Editing a minibinder against Thermotogales Cas2

The starting design is an 86-residue helical minibinder modelled on Cas2, a CRISPR-associated endoribonuclease from Thermotogales. Its helices 2 and 4 lie across the target's strands, while helix 3 meets a helical stretch near the target's C terminus.

Target sequence: MSRRILLVYDVNEKRVAKVHRLLLRYLVWRQNSTFEGKLTNGAIKEMIRKISRYIKPEENDGVAIYYLSSKDSVTVEILGTDKGNKFSNFIE

Starting design: SSEELLEEIRRKLEEMVKANDIDEIIRLFREMMELAPRLNPEQVEELKRILREEAKKANPKNRHFVVTLMYVFEKMVEVAVREREQ

The predicted pose of the binder on its target:
């Protein structure tokens, strides 16, 4: 069973090319730091396992994986720094 | 004109923070991404202020999603302006 995904990343330039090349194996690149596609749960698990090796939270690397299974809500899985949460904290 | 461009982006941001439909949020994000490379540096600084204002108004249901897309948008705009000035 496939799940619709929107993936957002913000990764240090030292590692971003590796992450981008890995993501191209699983998803379609749309714009800048966003990818989209449909993946089985197994493919999602494999993708996360592989890209996690390149994510350094201490250097503010972050990936947000949005599961677009509903018309009016999403769920999210975060690898490394939660950029949405961090951005929100600076404006409050 | 460039003034109309920033106002159009502002209107899309206002729609985005109110929206409940995920595909509508994504559509608005993509439309803003298409417009933003045409902004000048002064407009980019104003846009950052607008983004922070609108982020506070984001629908709690989808706030994380909307705010993360705003973050990506801000980053893209910064890069586009920097590249154009080279």
């Amino acid at each position: 069973m496939s799940r619709r995904i929107l993936l957002v990343y913000d990764v240090n330039e030292k590692r971003v090319a590796k992450v981008h090349r890995l993501l191209l194996r699983y998803l379609v690149w749309r714009q800048n730091s966003t990818f989209e596609g449909k993946l089985t749960n197994g493919a999602i698990k494999e993708m996360i396992r592989k890209i996690s090796r390149y994510i350094k939270p201490e250097e503010n690397d972050g990936v947000a994986i949005y599961y677009l299974s509903s018309k009016d809500s999403v769920t999210v899985e975060i690898l490394g720094t939660d950029k949405g949460n961090k951005f929100s904290n600076f404006i409050e | 004109s460039s003034e109309e461009l920033l106002e159009e982006i502002r209107r899309k941001l206002e729609e985005m923070v109110k929206a409940n439909d995920i595909d509508e949020i994504i559509r608005l994000f993509r439309e803003m991404m298409e417009l933003a490379p045409r902004l000048n540096p002064e407009q980019v600084e104003e846009l950052k202020r607008i983004l922070r204002e609108e982020a506070k108004k984001a629908n709690p249901k989808n706030r994380h999603f909307v705010v993360t897309l705003m973050y990506v948008f801000e980053k893209m705009v910064e890069v586009a302006v920097r590249e154009r000035e080279q």

Nothing here is measured: the structures and the effect of every edit come from computer prediction.

On helix 2, binder I22 rests against target residues 71 to 74, D23 pairs with target R4, and I26 covers target L6. On helix 4, binder H64 and T68 hydrogen-bond to target Y66, and Y71 to target D10. Each round edits the best design so far, called the reference, and is compared with it. Edits always name binder residues, and target residues are marked as such.

1. R52N/F65I. R52, on helix 3, lies against target F87 and I91, and F65, on helix 4, against target Y66 and V74. In predicted binding, the reference has a large advantage. The variant finds no reliable pose, so there are no new contacts to read. Asparagine may be too short, or branched isoleucine awkward in the helix, but the two effects cannot be separated.

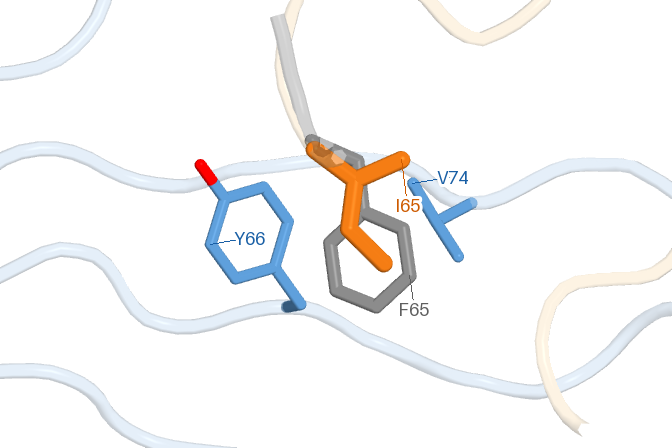
F65I, laid onto the reference pose, near target Y66 and V74, with the old side chain gray, the new one orange and target residues blue. In every panel, a dashed line is a polar contact in that particular model; only those that persist from model to model count as bonds in the text.

2. R30M/M33A/R52Q/N62M. On helix 2, binder R30 pairs with target E36 but sits near target R30, a like charge, and M33 touches target Q31 and N32. R52 meets target F87 and I91, and loop residue N62 bonds to the backbone of target D72. After these edits, predicted affinity is about the same, and the reference stays. M30 packs against target R30, Q31 and T34, while A33 nearly loses contact. Q52 reaches target F87 and F90, and M62 leans on target D72. Gains and losses may cancel.

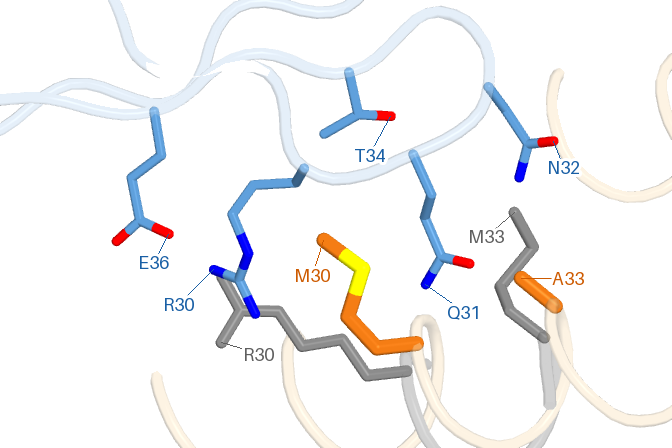
R30M and M33A beside target R30, Q31, N32, T34 and E36.

3. R30K/K61N/T68H. Binder R30 lies between target R30 and E36, loop residue K61 forms a salt bridge with target D72, and T68 touches target V8 and Y66. The calculations indicate that these edits strongly disfavor complex formation. K30 keeps both the attraction and the repulsion, and N61 lets go of the target. H68 still bonds to target Y66 and also reaches target K83 and G84. The lost salt bridge is a plausible cost, as is crowding by histidine.

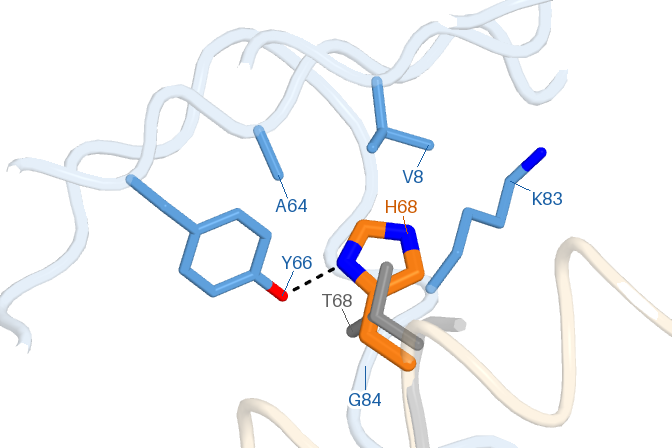
T68H among target V8, Y66, K83 and G84.

4. R63A/F65R/M76I. All three are on helix 4, where R63 pairs with target E92, F65 covers target Y66 and V74, and M76 touches target N32. The variant's predicted binding falls far short of the reference's. No dependable pose emerges. Putting a charge on a hydrophobic patch is likely expensive, and the salt bridge from position 63 is removed too.

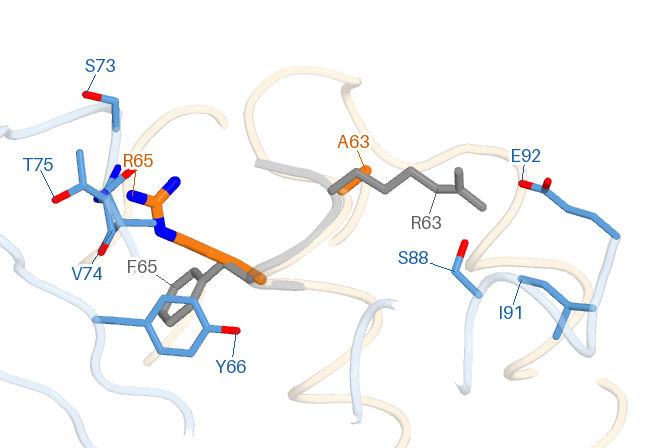
F65R and R63A, laid onto the reference pose, near target Y66, V74 and E92.

5. M33N/F65L/M76D. Both methionines touch target N32, M33 also meets target Q31, and F65 sits on target Y66 and V74. Against the reference, the advantage in predicted binding goes to the variant, which becomes the new reference. N33 hydrogen-bonds to target N32, and D76 to both the backbone and side chain of target S33. L65 retains the contact with target Y66. Short polar groups probably suit this polar loop better than methionine does, though no edit is tested alone.

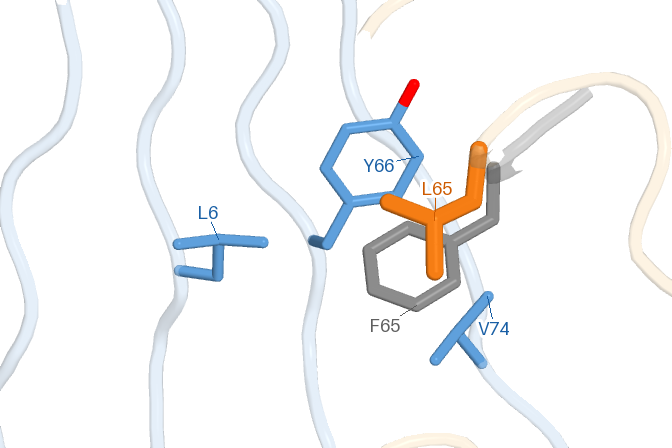
F65L beside target L6, Y66 and V74.

6. R30L/N62H/V67I/E74V. Binder R30 still faces target R30 and E36, and N62 now has no steady partner. On helix 4, V67 touches target G84 and F87, and E74 grazes target F90. With these edits, predicted affinity is higher, and all four are carried forward. L30 packs on target R30 and Q31, with a backbone hydrogen bond to the latter. H62 rests on target D72, I67 keeps target G84, and V74 makes no lasting contact. Shedding the repulsion while keeping the packing may be worth more than the lost salt bridge.

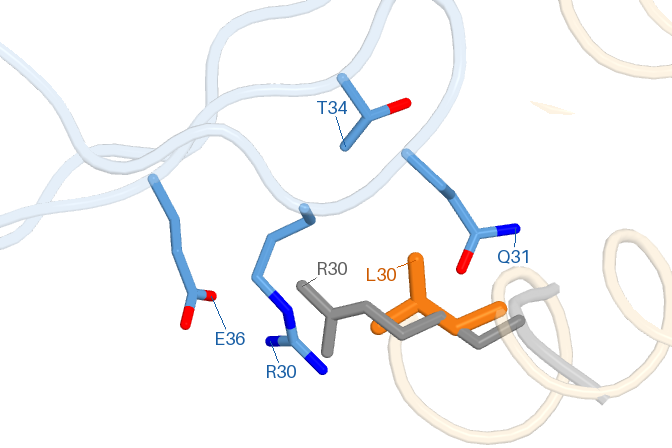
R30L beside target R30, Q31, T34 and E36.

7. L65R/I67V/D76L. L65 touches target Y66, I67 touches target G84, and D76 bonds to target S33. The calculations have these edits weighing heavily against the complex, and the variant has no trustworthy pose. Valine at 67 served in earlier references, so suspicion falls on the second appearance of arginine at 65, and on a leucine side chain that cannot replace aspartate's hydrogen bonds.

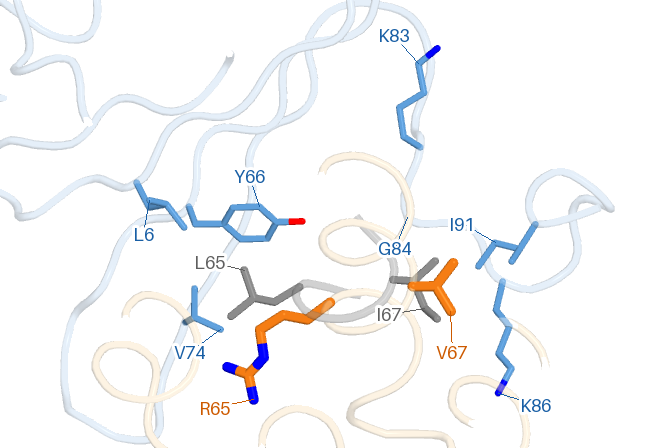
L65R and I67V, laid onto the reference pose, near target Y66, V74 and G84.

8. H62N/L65P. H62 leans on target D72, and L65 on target Y66. The variant's modelled binding underperforms the reference. P65 still touches target Y66, but N62 only brushes target V74, and binder I22 loses its hold on target K71 and D72. Proline lacks a backbone NH and may distort the beginning of helix 4, shifting its neighbors.

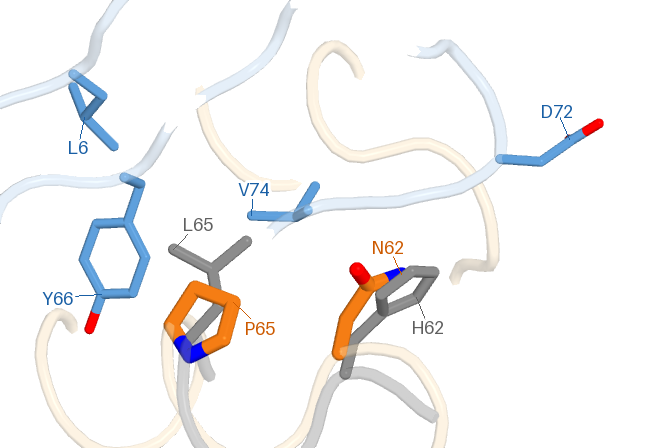
L65P and H62N near target L6, Y66, D72 and V74.

9. F29Y/V79K. F29, on helix 2, packs against target T34, while V79 has no regular contact. The predicted binding comparison favors the variant, which takes over as the reference. Y29 keeps the packing and adds a hydrogen bond to target T34, whereas K79 stays clear of the target. The new hydroxyl is the likelier explanation, although an indirect contribution from the lysine cannot be excluded.

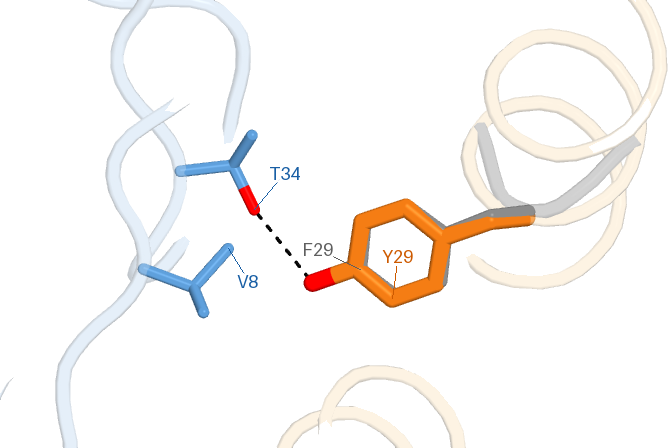
F29Y beside target V8 and T34.

10. I22F/Y29F/A55S. I22 nestles against target residues 71 to 74, with a backbone hydrogen bond to target K71. Y29 bonds to target T34, and A55, on helix 3, touches target F87. After these edits, computed affinity is lower. F22 shifts to target L68, S69 and D72 and loses the backbone bond, F29 gives up its hydrogen bond, and S55 stays on target F87. The ring at 22 may be too bulky to sit as isoleucine does.

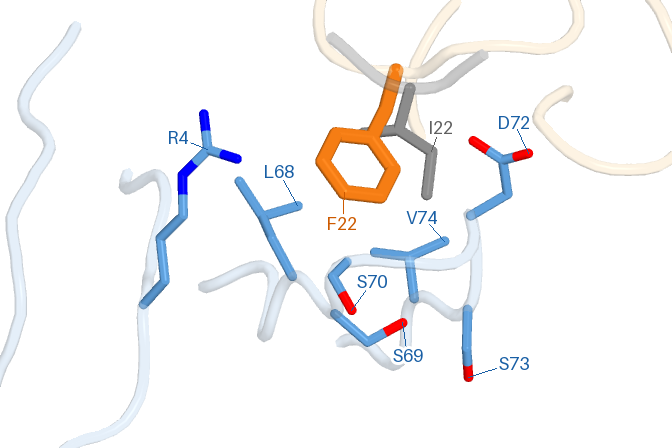
I22F among target L68, S69, D72, S73 and V74.

11. I26S/E34G/L51I/A55L. On helix 2, I26 covers target L6 and E34 skims target Q31. On helix 3, L51 meets target F90 and A55 meets target F87. The calculations indicate a large shift against complex formation. S26 leaves target L6, G34 and I51 make no steady contact, and L55 remains on target F87. Two hydrophobic contacts are gone, and glycine may also loosen helix 2.

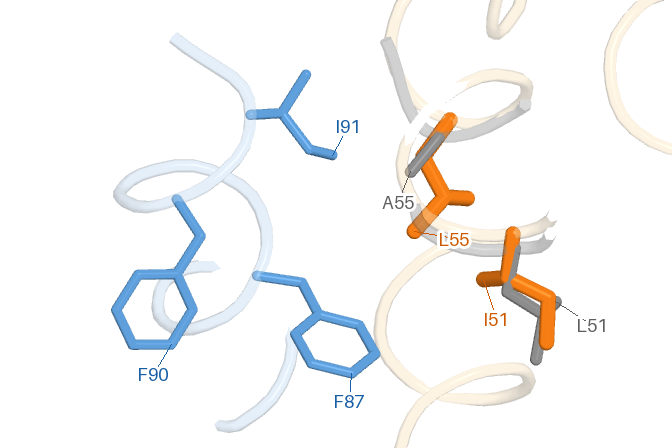
A55L and L51I near target F87, F90 and I91.

12. I26E/L30A/N33H/K56Y. I26 sits on target L6, L30 on target R30 and Q31, and K56 on target F87, while N33 bonds to target N32. The variant's predicted binding trails the reference by a wide margin. E26 gains a salt bridge with target R4 but approaches the like-charged target E36. A30 and Y56 hardly reach the target, and H33 packs without hydrogen bonding. One new ion pair apparently cannot offset so many losses.

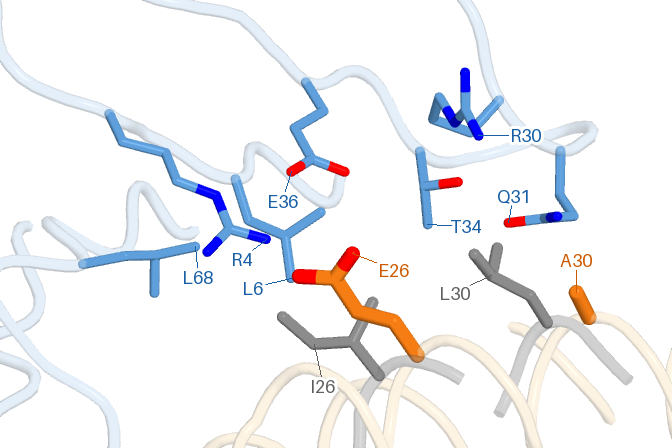
I26E and L30A near target R4, L6, R30, Q31 and E36.

13. E34R/R52N/L69N. E34 skims target Q31, R52 touches target I91, and L69, on helix 4, packs against target V8. In computed binding, the reference is far ahead. R34 remains peripheral, N52 touches target F90 and I91, and N69 only grazes target L6 and V8. An amide facing these hydrophobic side chains is a likely cost. Asparagine at 52 has now appeared in two large losses, though its contacts do not show why.

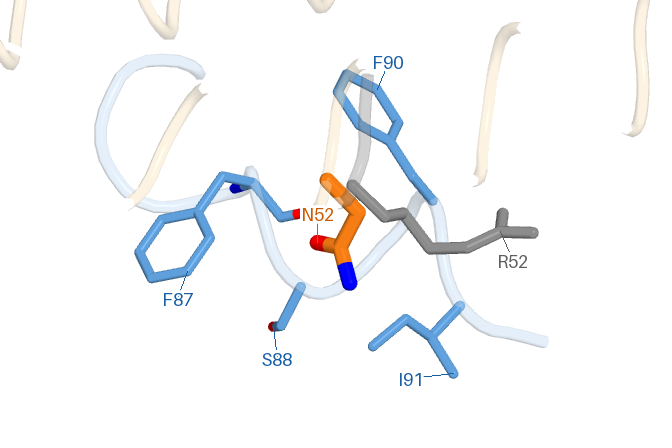
R52N beside target F87, F90 and I91.

14. L51M/Y71G/D76E. L51 touches target F90. Y71 hydrogen-bonds to target D10 and K83 and also packs on target F90, and D76 bonds to target S33. Following these edits, expected affinity is lower. M51 moves to target F87, G71 loses nearly all of the tyrosine's contacts, and E76 touches target N32 without bonding to target S33. Glutamate keeps the charge, so length probably matters at 76, though removing the ring could account for the drop by itself.

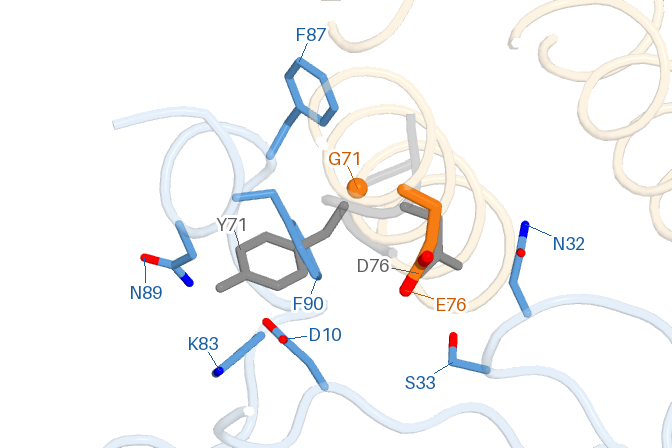
Y71G and D76E near target D10, N32, S33, K83 and F90.

15. I26K/L69F. I26 and L69 cover target L6 and V8, neighbors on one face of a strand. The calculations indicate that the pair strongly disfavors the complex. K26 leaves target L6 and pairs with target E36, but comes close to target R4 and R30. F69 touches both target L6 and V8, while binder T68 and Y71 lose some packing. With both signs of charge around position 26, either charge there probably meets repulsion.

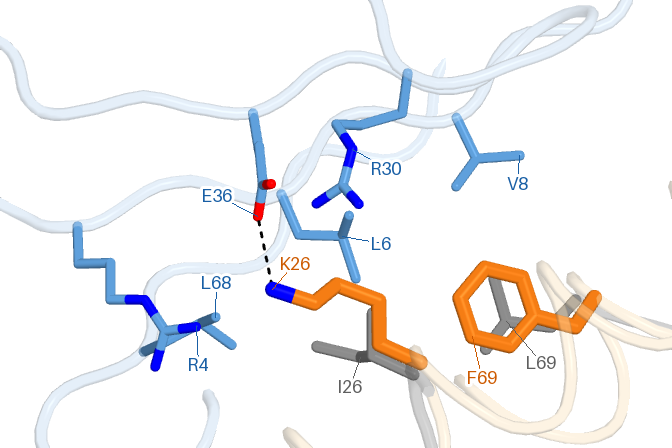
I26K and L69F among target R4, L6, V8, R30 and E36.

16. D23N/A55Y/L69F. D23 forms a salt bridge with target R4, A55 touches target F87, and L69 touches target V8. The variant's predicted binding is weaker than the reference's. N23 holds target R4 by a neutral hydrogen bond, Y55 spreads over target F87 and I91, and F69 again spans target L6 and V8. Binder Y71 loses its bond to target K83. The added aromatic packing seems not to repay the weakened polar contacts.

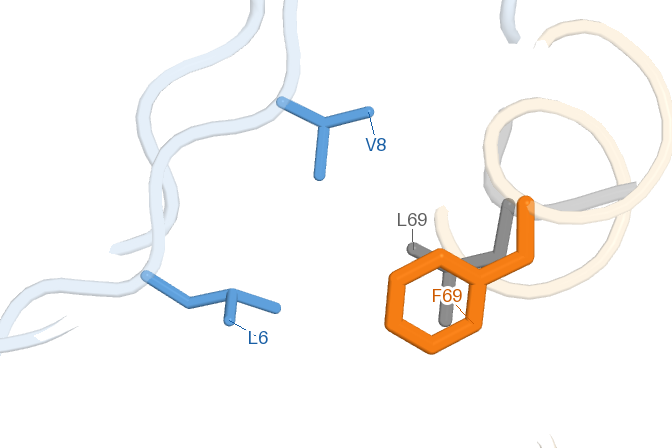
L69F beside target L6 and V8.

The best design is the reference from round 9, carrying F29Y/R30L/M33N/N62H/F65L/V67I/E74V/M76D/V79K. It is predicted to bind far better than the starting design, with a confidently modelled interface.

Final design: SSEELLEEIRRKLEEMVKANDIDEIIRLYLEMNELAPRLNPEQVEELKRILREEAKKANPKHRHLVITLMYVFVKDVEKAVREREQ

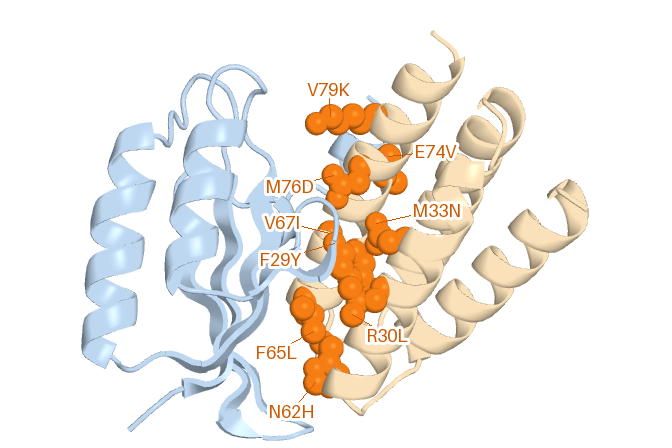
The whole final complex, with the target pale blue, the binder pale orange and side chains that differ from the start as orange spheres.

Because the edits came in groups, what this target wants at each position is an inference. The predictions favor medium-sized aliphatic side chains at the center: binder I22 against target residues 71 to 74, I26 on target L6, L65 on target Y66 and L69 on target V8. They also favor uncharged L30 beside target R30, and helix 3 packed against target F87, F90 and I91.

Around that center, they favor well-placed polar groups. Binder Y29 bonds to target T34, N33 to target N32, D76 to target S33, H64 and T68 to target Y66, and Y71 to target D10 and K83. Binder D23 and K61 supply salt bridges to target R4 and D72.

The predictions argue against charges at binder positions 26 and 65, larger rings at 22 and 69, and glycine or proline in the contacting helices. Asparagine at 52 and replacements for aspartate at 76 also appear only in variants predicted to bind less well.